User: The target is a bacterial alpha-ribazole phosphatase, and the binder is a 65-residue minibinder.

Target sequence: MKLYFIRHTAVDVAQGVCYGWSDVGLKESFKDEANTVFEQIEAIKFDQVYTSPLSRCTKLANYCGYANAIVDGRLKELNFGDWEMQKWDDIQDPNLQNFYNDWLNIAATNGESFADLYKRFVEFINTLPTNIEKAAIFTHGGIINCGRVYAGVTTVANMFNHTPSYGSVTVLDIFPNLDLNKG

Starting binder: MNRIFDLKKVSLEEIKEEMKKLLPEGEFNSEEYLERRVSALFFVYFYANDDGKISEDELEAFILR

The predicted pose of the binder on its target:
């Protein structure tokens, strides 16, 4: 199946602030960015449309004409738990250093590791109807990178070298249960 | 005046090589340590609503803290 991952538009959050599950607002450029997203996808007929429940994703999905998008909580960004809405430089939690040394396996305090994010992404993929040819997924940068890793277009080590921009559309060929064929 | 690195344009490998030149020889400029800290740096800037620009002094401070 061909999946169209759409990253929300620019957020109204101070530079350097950690956020994931926090339901943050969007910059005033939303309408211009959303029009650019719409122009990229308007000619595509999707069999299904999914969205993260966070308003930055649902607002974009609604703007593009997908008010009936299927809401799935597994499409949320990484949960940073106790660190949410603090500047990264101001976090005093001793666990932050453990996270910096192994964010793949170490969870943010009362939050998630990247492995936790990837696991719920794979669970979402494995629940997709098998007859889907094209689907749209309004989501966040972390989920898009999970998709890129899952599809083999990047690795965990390299995924941040080529991160999707705000309002980008990332097109991936996804095969549910592909991991069953890889040792 | 510090150099400015654009993390949207430079790779993790390029940043590691610059830090090997900048930092004193020892455990903090080893390949294994720099791999972990530089990947964490890119992670943080991705999730920080940041334009991806970091000064040389900020980069060094992140690696050493």
């Amino acid at each position: 199946m061909k999946l169209y991952f759409i990253r929300h538009t620019a957020v109204d959050v101070a530079q350097g602030v950690c956020y994931g599950w926090s339901d943050v607002g969007l910059k005033e450029s939303f309408k211009d960015e959303a029009n650019t997203v719409f122009e990229q996808i308007e000619a595509i007929k999707f069999d299904q449309v999914y969205t993260s429940p966070l308003s930055r994703c649902t607002k974009l999905a609604n703007y593009c004409g997908y008010a009936n998008a299927i809401v799935d909580g597994r499409l949320k960004e990484l949960n940073f738990g106790d660190w949410e809405m603090q500047k990264w430089d101001d976090i005093q939690d001793p666990n932050l250093q453990n996270f910096y040394n192994d964010w793949l396996n170490i969870a943010a305090t009362n939050g998630e590791s990247f492995a936790d994010l990837y696991k719920r992404f794979v669970e979402f993929i494995n629940t997709l109807p098998t007859n889907i040819e094209k689907a749209a997924i309004f989501t966040h940068g972390g989920i898009i990178n999970c998709g890129r890793v899952y599809a083999g277009v990047t690795t965990v080590a390299n995924m941040f070298n080529h991160t999707p921009s705000y309002g980008s559309v990332t097109v991936l060929d996804i095969f549910p249960n592909l991991d069953l064929n890889k040792g | 005046m510090n150099r400015i690195f654009d993390l949207k344009k430079v790779s993790l490998e390029e940043i590691k090589e610059e830090m090997k030149k900048l930092l004193p020889e020892g455990e903090f400029n080893s390949e294994e340590y720099l791999e972990r800290r530089v990947s964490a740096l890119f992670f943080v800037y991705f999730y920080a609503n940041d334009d991806g620009k970091i000064s040389e002094d900020e980069l060094e401070a992140f690696i050493l803290r």

What site does it occupy?

Expert: The binder's second helix lies against the target's aromatic Phe80, Trp88, Phe99, Tyr100, Trp103 and Phe160, and the following loop meets the target loop around Gly16. All structures and binding effects here are computed, and only experiments could confirm them.

User: What happens with the replacements Arg36Phe and Asp51Val?

Expert: Predicted affinity is far lower than for the starting design, our baseline. Originally Arg36 only grazes target Tyr100 and Asn101, and Asp51 grazes Gln15. The candidate cannot be placed reliably, and those marginal contacts don't explain why.

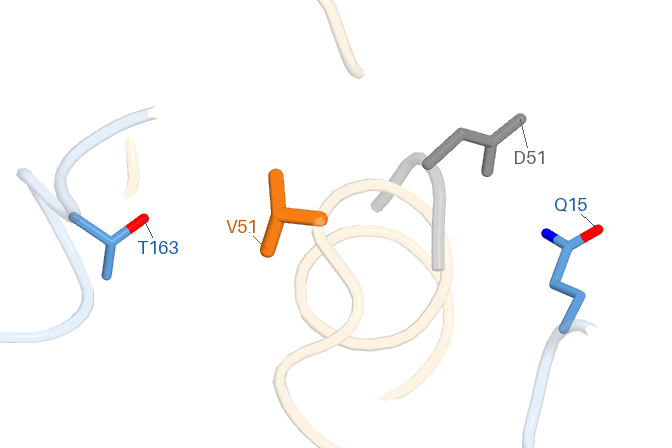
Asp51Val, overlaid on the baseline pose near target Gln15 and Thr163, with the old side chain gray, the new orange and target residues blue. Each close-up shows one of several predicted models, with close polar atoms joined by dashes; a bond that most other predictions lack is treated as absent in the text.

User: How about Arg37Lys, Phe46Glu and Asn49Pro?

Expert: This candidate is predicted to bind worse. Lys37 loses arginine's hydrogen bond to target Gln97 and its packing on Tyr100. Glu46 forms a salt bridge with target Arg7 but leaves Gly141. Pro49 rests on target Val13 and Tyr19 and bonds to the Gly16 backbone, while binder Ala48 loses its backbone bonds.

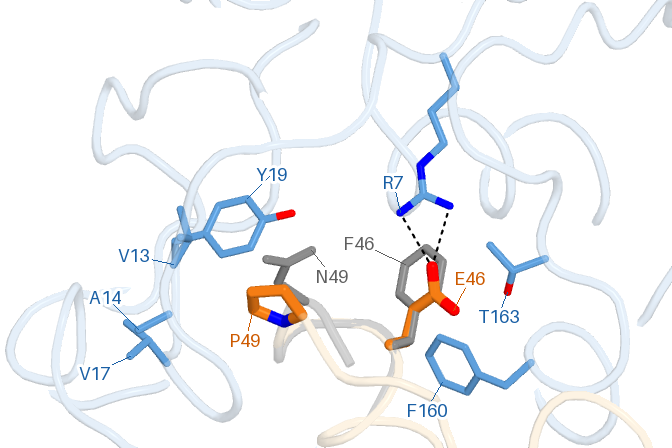
Asn49Pro and Phe46Glu with target Arg7, Val13, Tyr19 and Phe160.

User: And Phe42Lys, Val44Thr and Asp51Leu?

Expert: Predicted affinity falls. Lys42 stays against target Phe160 and adds a hydrogen bond to Asn161, Thr44 still meets target Trp88 and Tyr100, and Leu51 settles on target Gln15. Polar groups may suit these aromatic surfaces poorly, although contacts also disappear elsewhere.

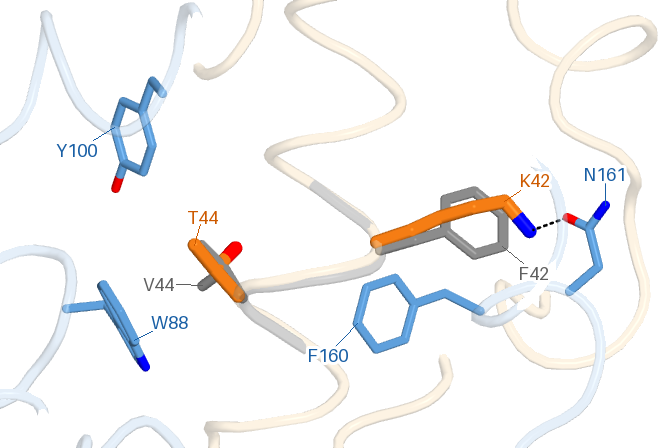
Val44Thr and Phe42Lys with target Trp88, Tyr100, Phe160 and Asn161.

User: What about Ala48Ser with Asn49Pro?

Expert: Predicted affinity rises, making this the baseline. The binder loop gives up hydrogen bonds to target Val13, Gly16, Val17 and Tyr166, but Pro49 lies against target Val11, Val13 and Tyr19. Proline may stiffen the loop while supplying nonpolar surface. It also appears in an earlier losing candidate, so its companions seem to matter.

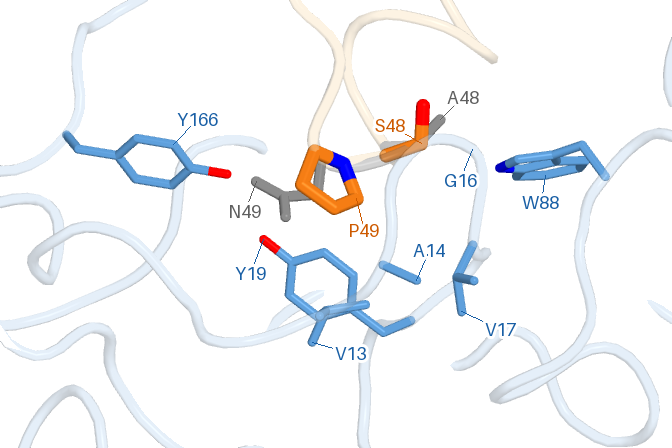
Asn49Pro and Ala48Ser with target Val13, Gly16, Tyr19 and Tyr166.

User: What do Arg37Lys and Tyr47Asn do?

Expert: They are expected to reduce affinity greatly. Baseline Tyr47 hydrogen-bonds to target Glu77 and nestles against Leu78 and Phe80. Asparagine is probably too small to fill that space, but no dependable pose emerges, and Arg37 changes too.

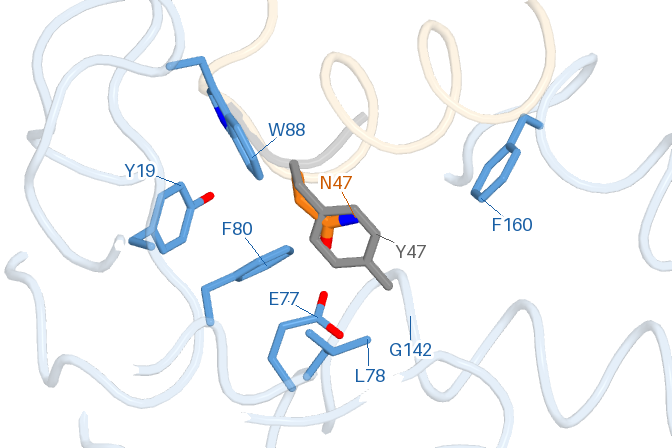
Tyr47Asn with target Glu77, Leu78 and Phe80.

User: And Ser11Tyr with Leu12Asn?

Expert: The pair is far inferior by the score. Leu12, in the first helix, touches target Phe160 and Asn161 and bonds to the latter through its backbone. Asn12 hardly reaches Asn161, and Tyr11 finds no lasting partner. Binder Tyr47 also loses its bond to target Glu77.

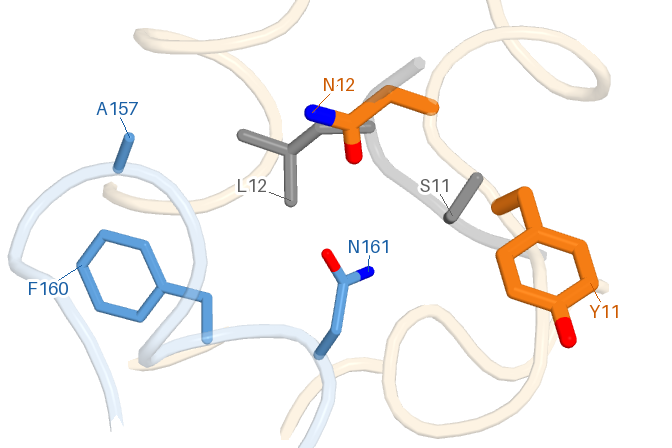
Leu12Asn and Ser11Tyr with target Ala157, Phe160 and Asn161.

User: How do Phe42Ile, Val44Met and Asp50Leu fare?

Expert: Predicted affinity falls sharply. Ile42 and Leu50 keep their target partners, Phe160 and Gln15, but Met44 meets only target Trp88, whereas valine also reaches Tyr100. Binder Arg37 loses its hold on target Gln97 and Tyr100, so the longer methionine may be shifting the helix.

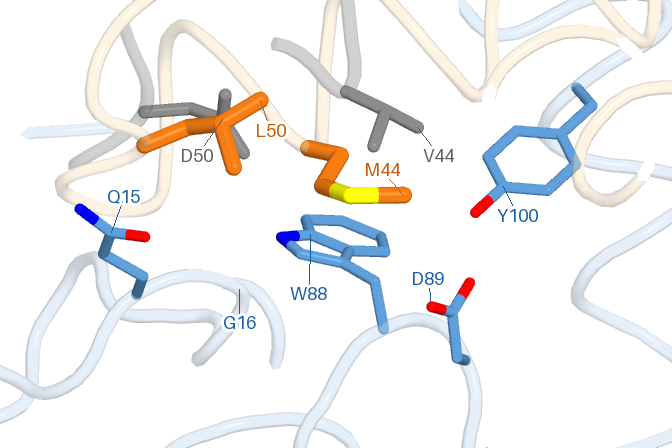
Val44Met and Asp50Leu with target Gln15, Trp88 and Tyr100.

User: What about Leu12Phe and Phe43Tyr?

Expert: This candidate is predicted to bind much worse. Phe12 keeps the backbone bond to target Asn161 but loses leucine's packing. Tyr43 retains target Phe80, Phe99, Trp103 and Phe160 as neighbours. Burying a hydroxyl among those rings may be costly, though either replacement could be responsible.

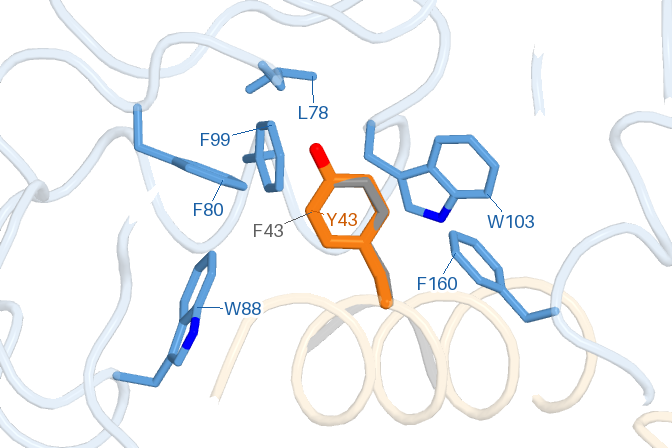
Phe43Tyr with target Phe80, Phe99, Trp103 and Phe160.

User: And Leu12Phe with Phe43Pro?

Expert: Predicted affinity is much lower, with no trustworthy placement of the binder. Proline removes the ring that sits in the target's aromatic cluster and, lacking a backbone NH, probably disturbs the second helix.

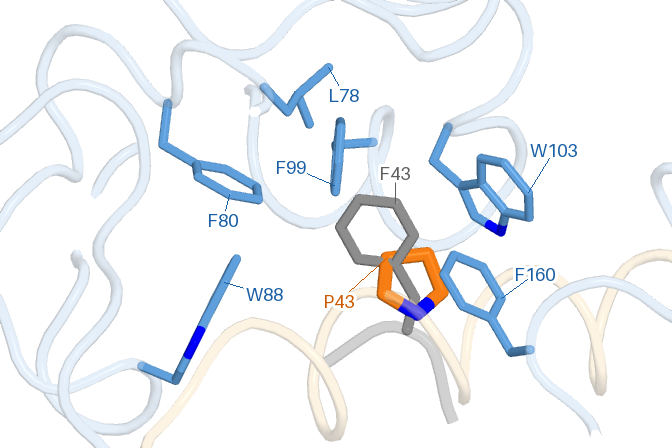
Phe43Pro with target Phe80, Phe99, Trp103 and Phe160.

User: What comes of Arg37Lys and Tyr47His?

Expert: They are expected to reduce affinity substantially. His47 touches target Glu77, Phe80 and Phe160 but lacks tyrosine's hydrogen bonds and Leu78 contact. Lys37 merely brushes target Gln97. The smaller, more polar ring may fill this pocket poorly.

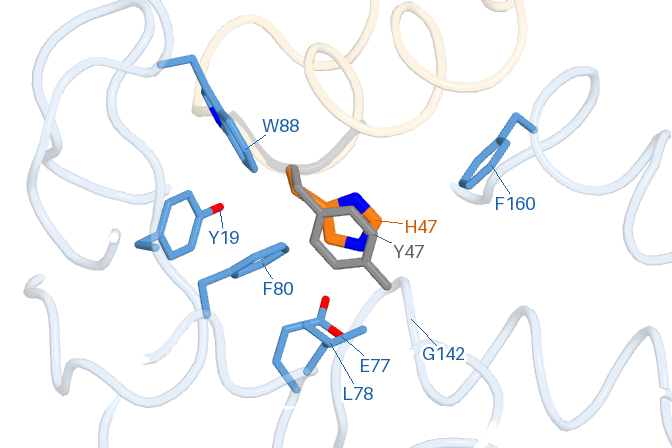
Tyr47His with target Glu77, Leu78, Phe80 and Phe160.

User: How about Arg37Asn, Tyr47Trp and Asp51His?

Expert: By the score, this candidate is far inferior. Trp47 preserves tyrosine's contacts and adds target Phe114, Gly142 and Phe160, while Asn37 and His51 have no stable target partner. The large ring may crowd the pocket, or losing Arg37 may outweigh the extra packing.

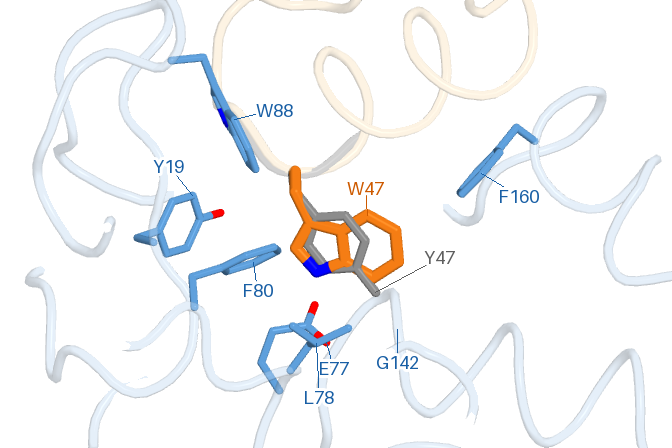
Tyr47Trp with target Glu77, Phe80, Gly142 and Phe160.

User: And Tyr47Arg with Asp50Tyr?

Expert: Predicted affinity falls steeply. In the baseline, Tyr47 sits against target Leu78 and Phe80, and Asp50 against target Gln15. The new arrangement is too uncertain to read, but arginine's charge plausibly suits this largely nonpolar pocket badly, despite target Glu77 nearby.

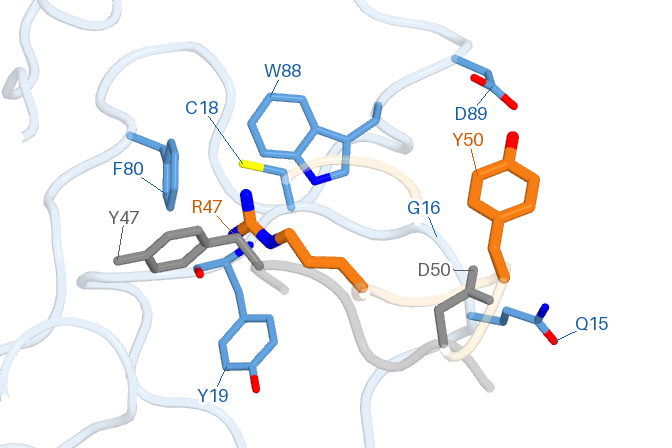
Tyr47Arg and Asp50Tyr, overlaid on the baseline pose near target Gln15, Tyr19, Phe80 and Trp88.

User: What do Tyr47Phe and Phe62Trp do?

Expert: They are expected to enhance affinity, and both join the baseline. Phe47 gives up the hydrogen bond to target Glu77 but packs against it, Phe80, Gly142 and Phe160, suggesting that fit matters more than that bond. Trp62, in the third helix, keeps the contact with target Tyr100. Binder Phe43 gains target Trp88, and binder Phe46 gains target Asn145 and Pro164. Neither replacement can take sole credit.

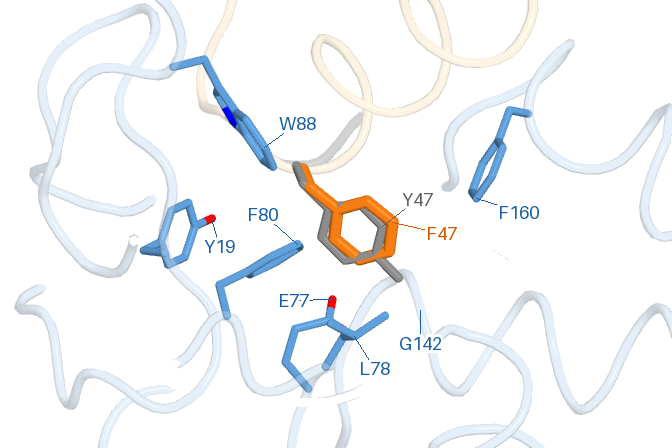
Tyr47Phe with target Glu77, Phe80, Gly142 and Phe160.

User: How do Ser11Thr, Leu12Gln and Phe42Tyr fare?

Expert: Predicted affinity is higher, and this candidate becomes the baseline. Gln12 keeps the backbone bond to target Asn161 and adds hydrogen bonds to that residue and the Ala157 backbone. Thr11 and Tyr42 now both lean on target Asn161, with Tyr42 still against target Phe160. Glutamine may reach partners that the shorter asparagine cannot, though its effect isn't isolated.

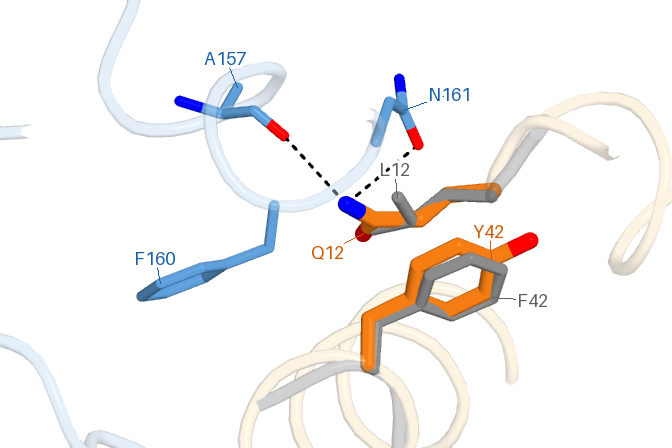
Leu12Gln and Phe42Tyr with target Ala157, Phe160 and Asn161.

User: What about Arg37Gln and Asp51Gly?

Expert: The candidate is predicted to bind worse. Both positions have at most glancing target contact before and after. Elsewhere, Thr11's packing and Gln12's backbone bond to target Asn161 disappear, as does Phe43's contact with target Trp88. The effect may be indirect, perhaps through a loop loosened by glycine.

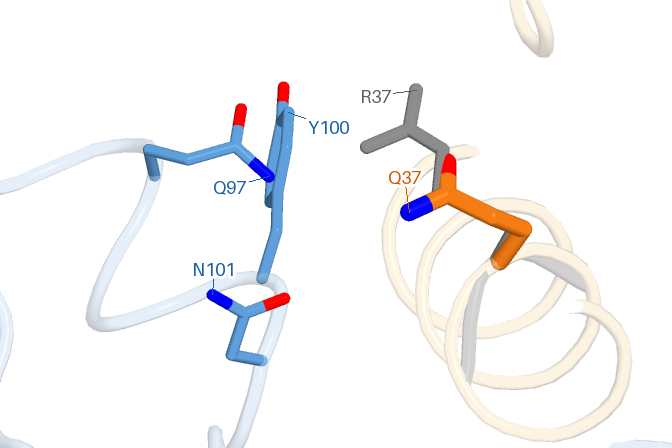
Arg37Gln with target Gln97, Tyr100 and Asn101.

User: And Ser39Arg, Ala40Gly and Phe47Tyr?

Expert: Predicted affinity is far lower. Serine's hydrogen bond to target Trp103 gives way to one from the Arg39 backbone, and Gly40 loses alanine's packing on target Tyr100. Tyr47 regains the bond to target Glu77, but contacts with target Asn161 and Trp88 thin out. Glycine may also destabilize the helix.

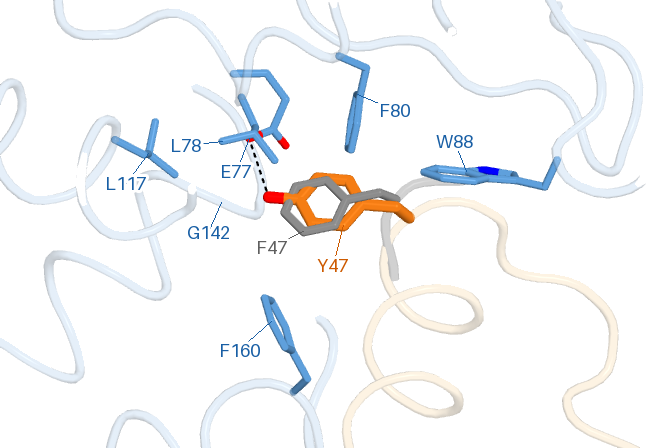
Phe47Tyr with target Glu77, Phe80 and Phe160.

User: Which design is best overall?

Expert: The one carrying Ser11Thr, Leu12Gln, Phe42Tyr, Tyr47Phe, Ala48Ser, Asn49Pro and Phe62Trp. It is predicted to bind far better than the start, with a confidently modelled interface.

Final binder: MNRIFDLKKVTQEEIKEEMKKLLPEGEFNSEEYLERRVSALYFVYFFSPDDGKISEDELEAWILR

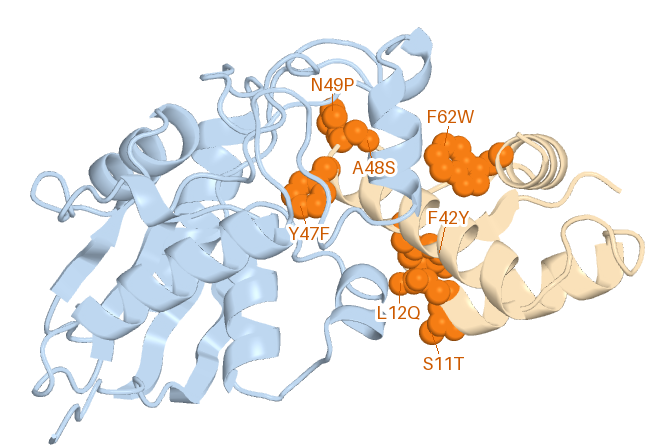
The final complex, with the target pale blue, the binder pale orange and side chains that differ from the start as orange spheres.

User: What does this target want from a binder?

Expert: The predictions favor a helix that presents Phe43, Phe46 and Phe47 to the surface around target Phe80, Gly142 and Phe160. Beside them, the binder's compact Ala40 and Val44 and aromatic Trp62 cover target Tyr100, while Ser39 bonds to target Trp103. At the edges, they favor Thr11, Gln12 and Tyr42 around target Asn161, Ser48 and Pro49 against the target loop, and Arg65 paired with target Asp89.

Because replacements come in groups, what to avoid is an inference. The predictions disfavor candidates with tyrosine or proline at binder position 43, with asparagine, histidine, arginine or tryptophan at 47, or with charges at 42 or 46. The same goes for those replacing Arg37, Ala40, Val44, Asp50 or Asp51. Overall, they favor well-fitted nonpolar rings in the centre and hydrogen bonds at the rim.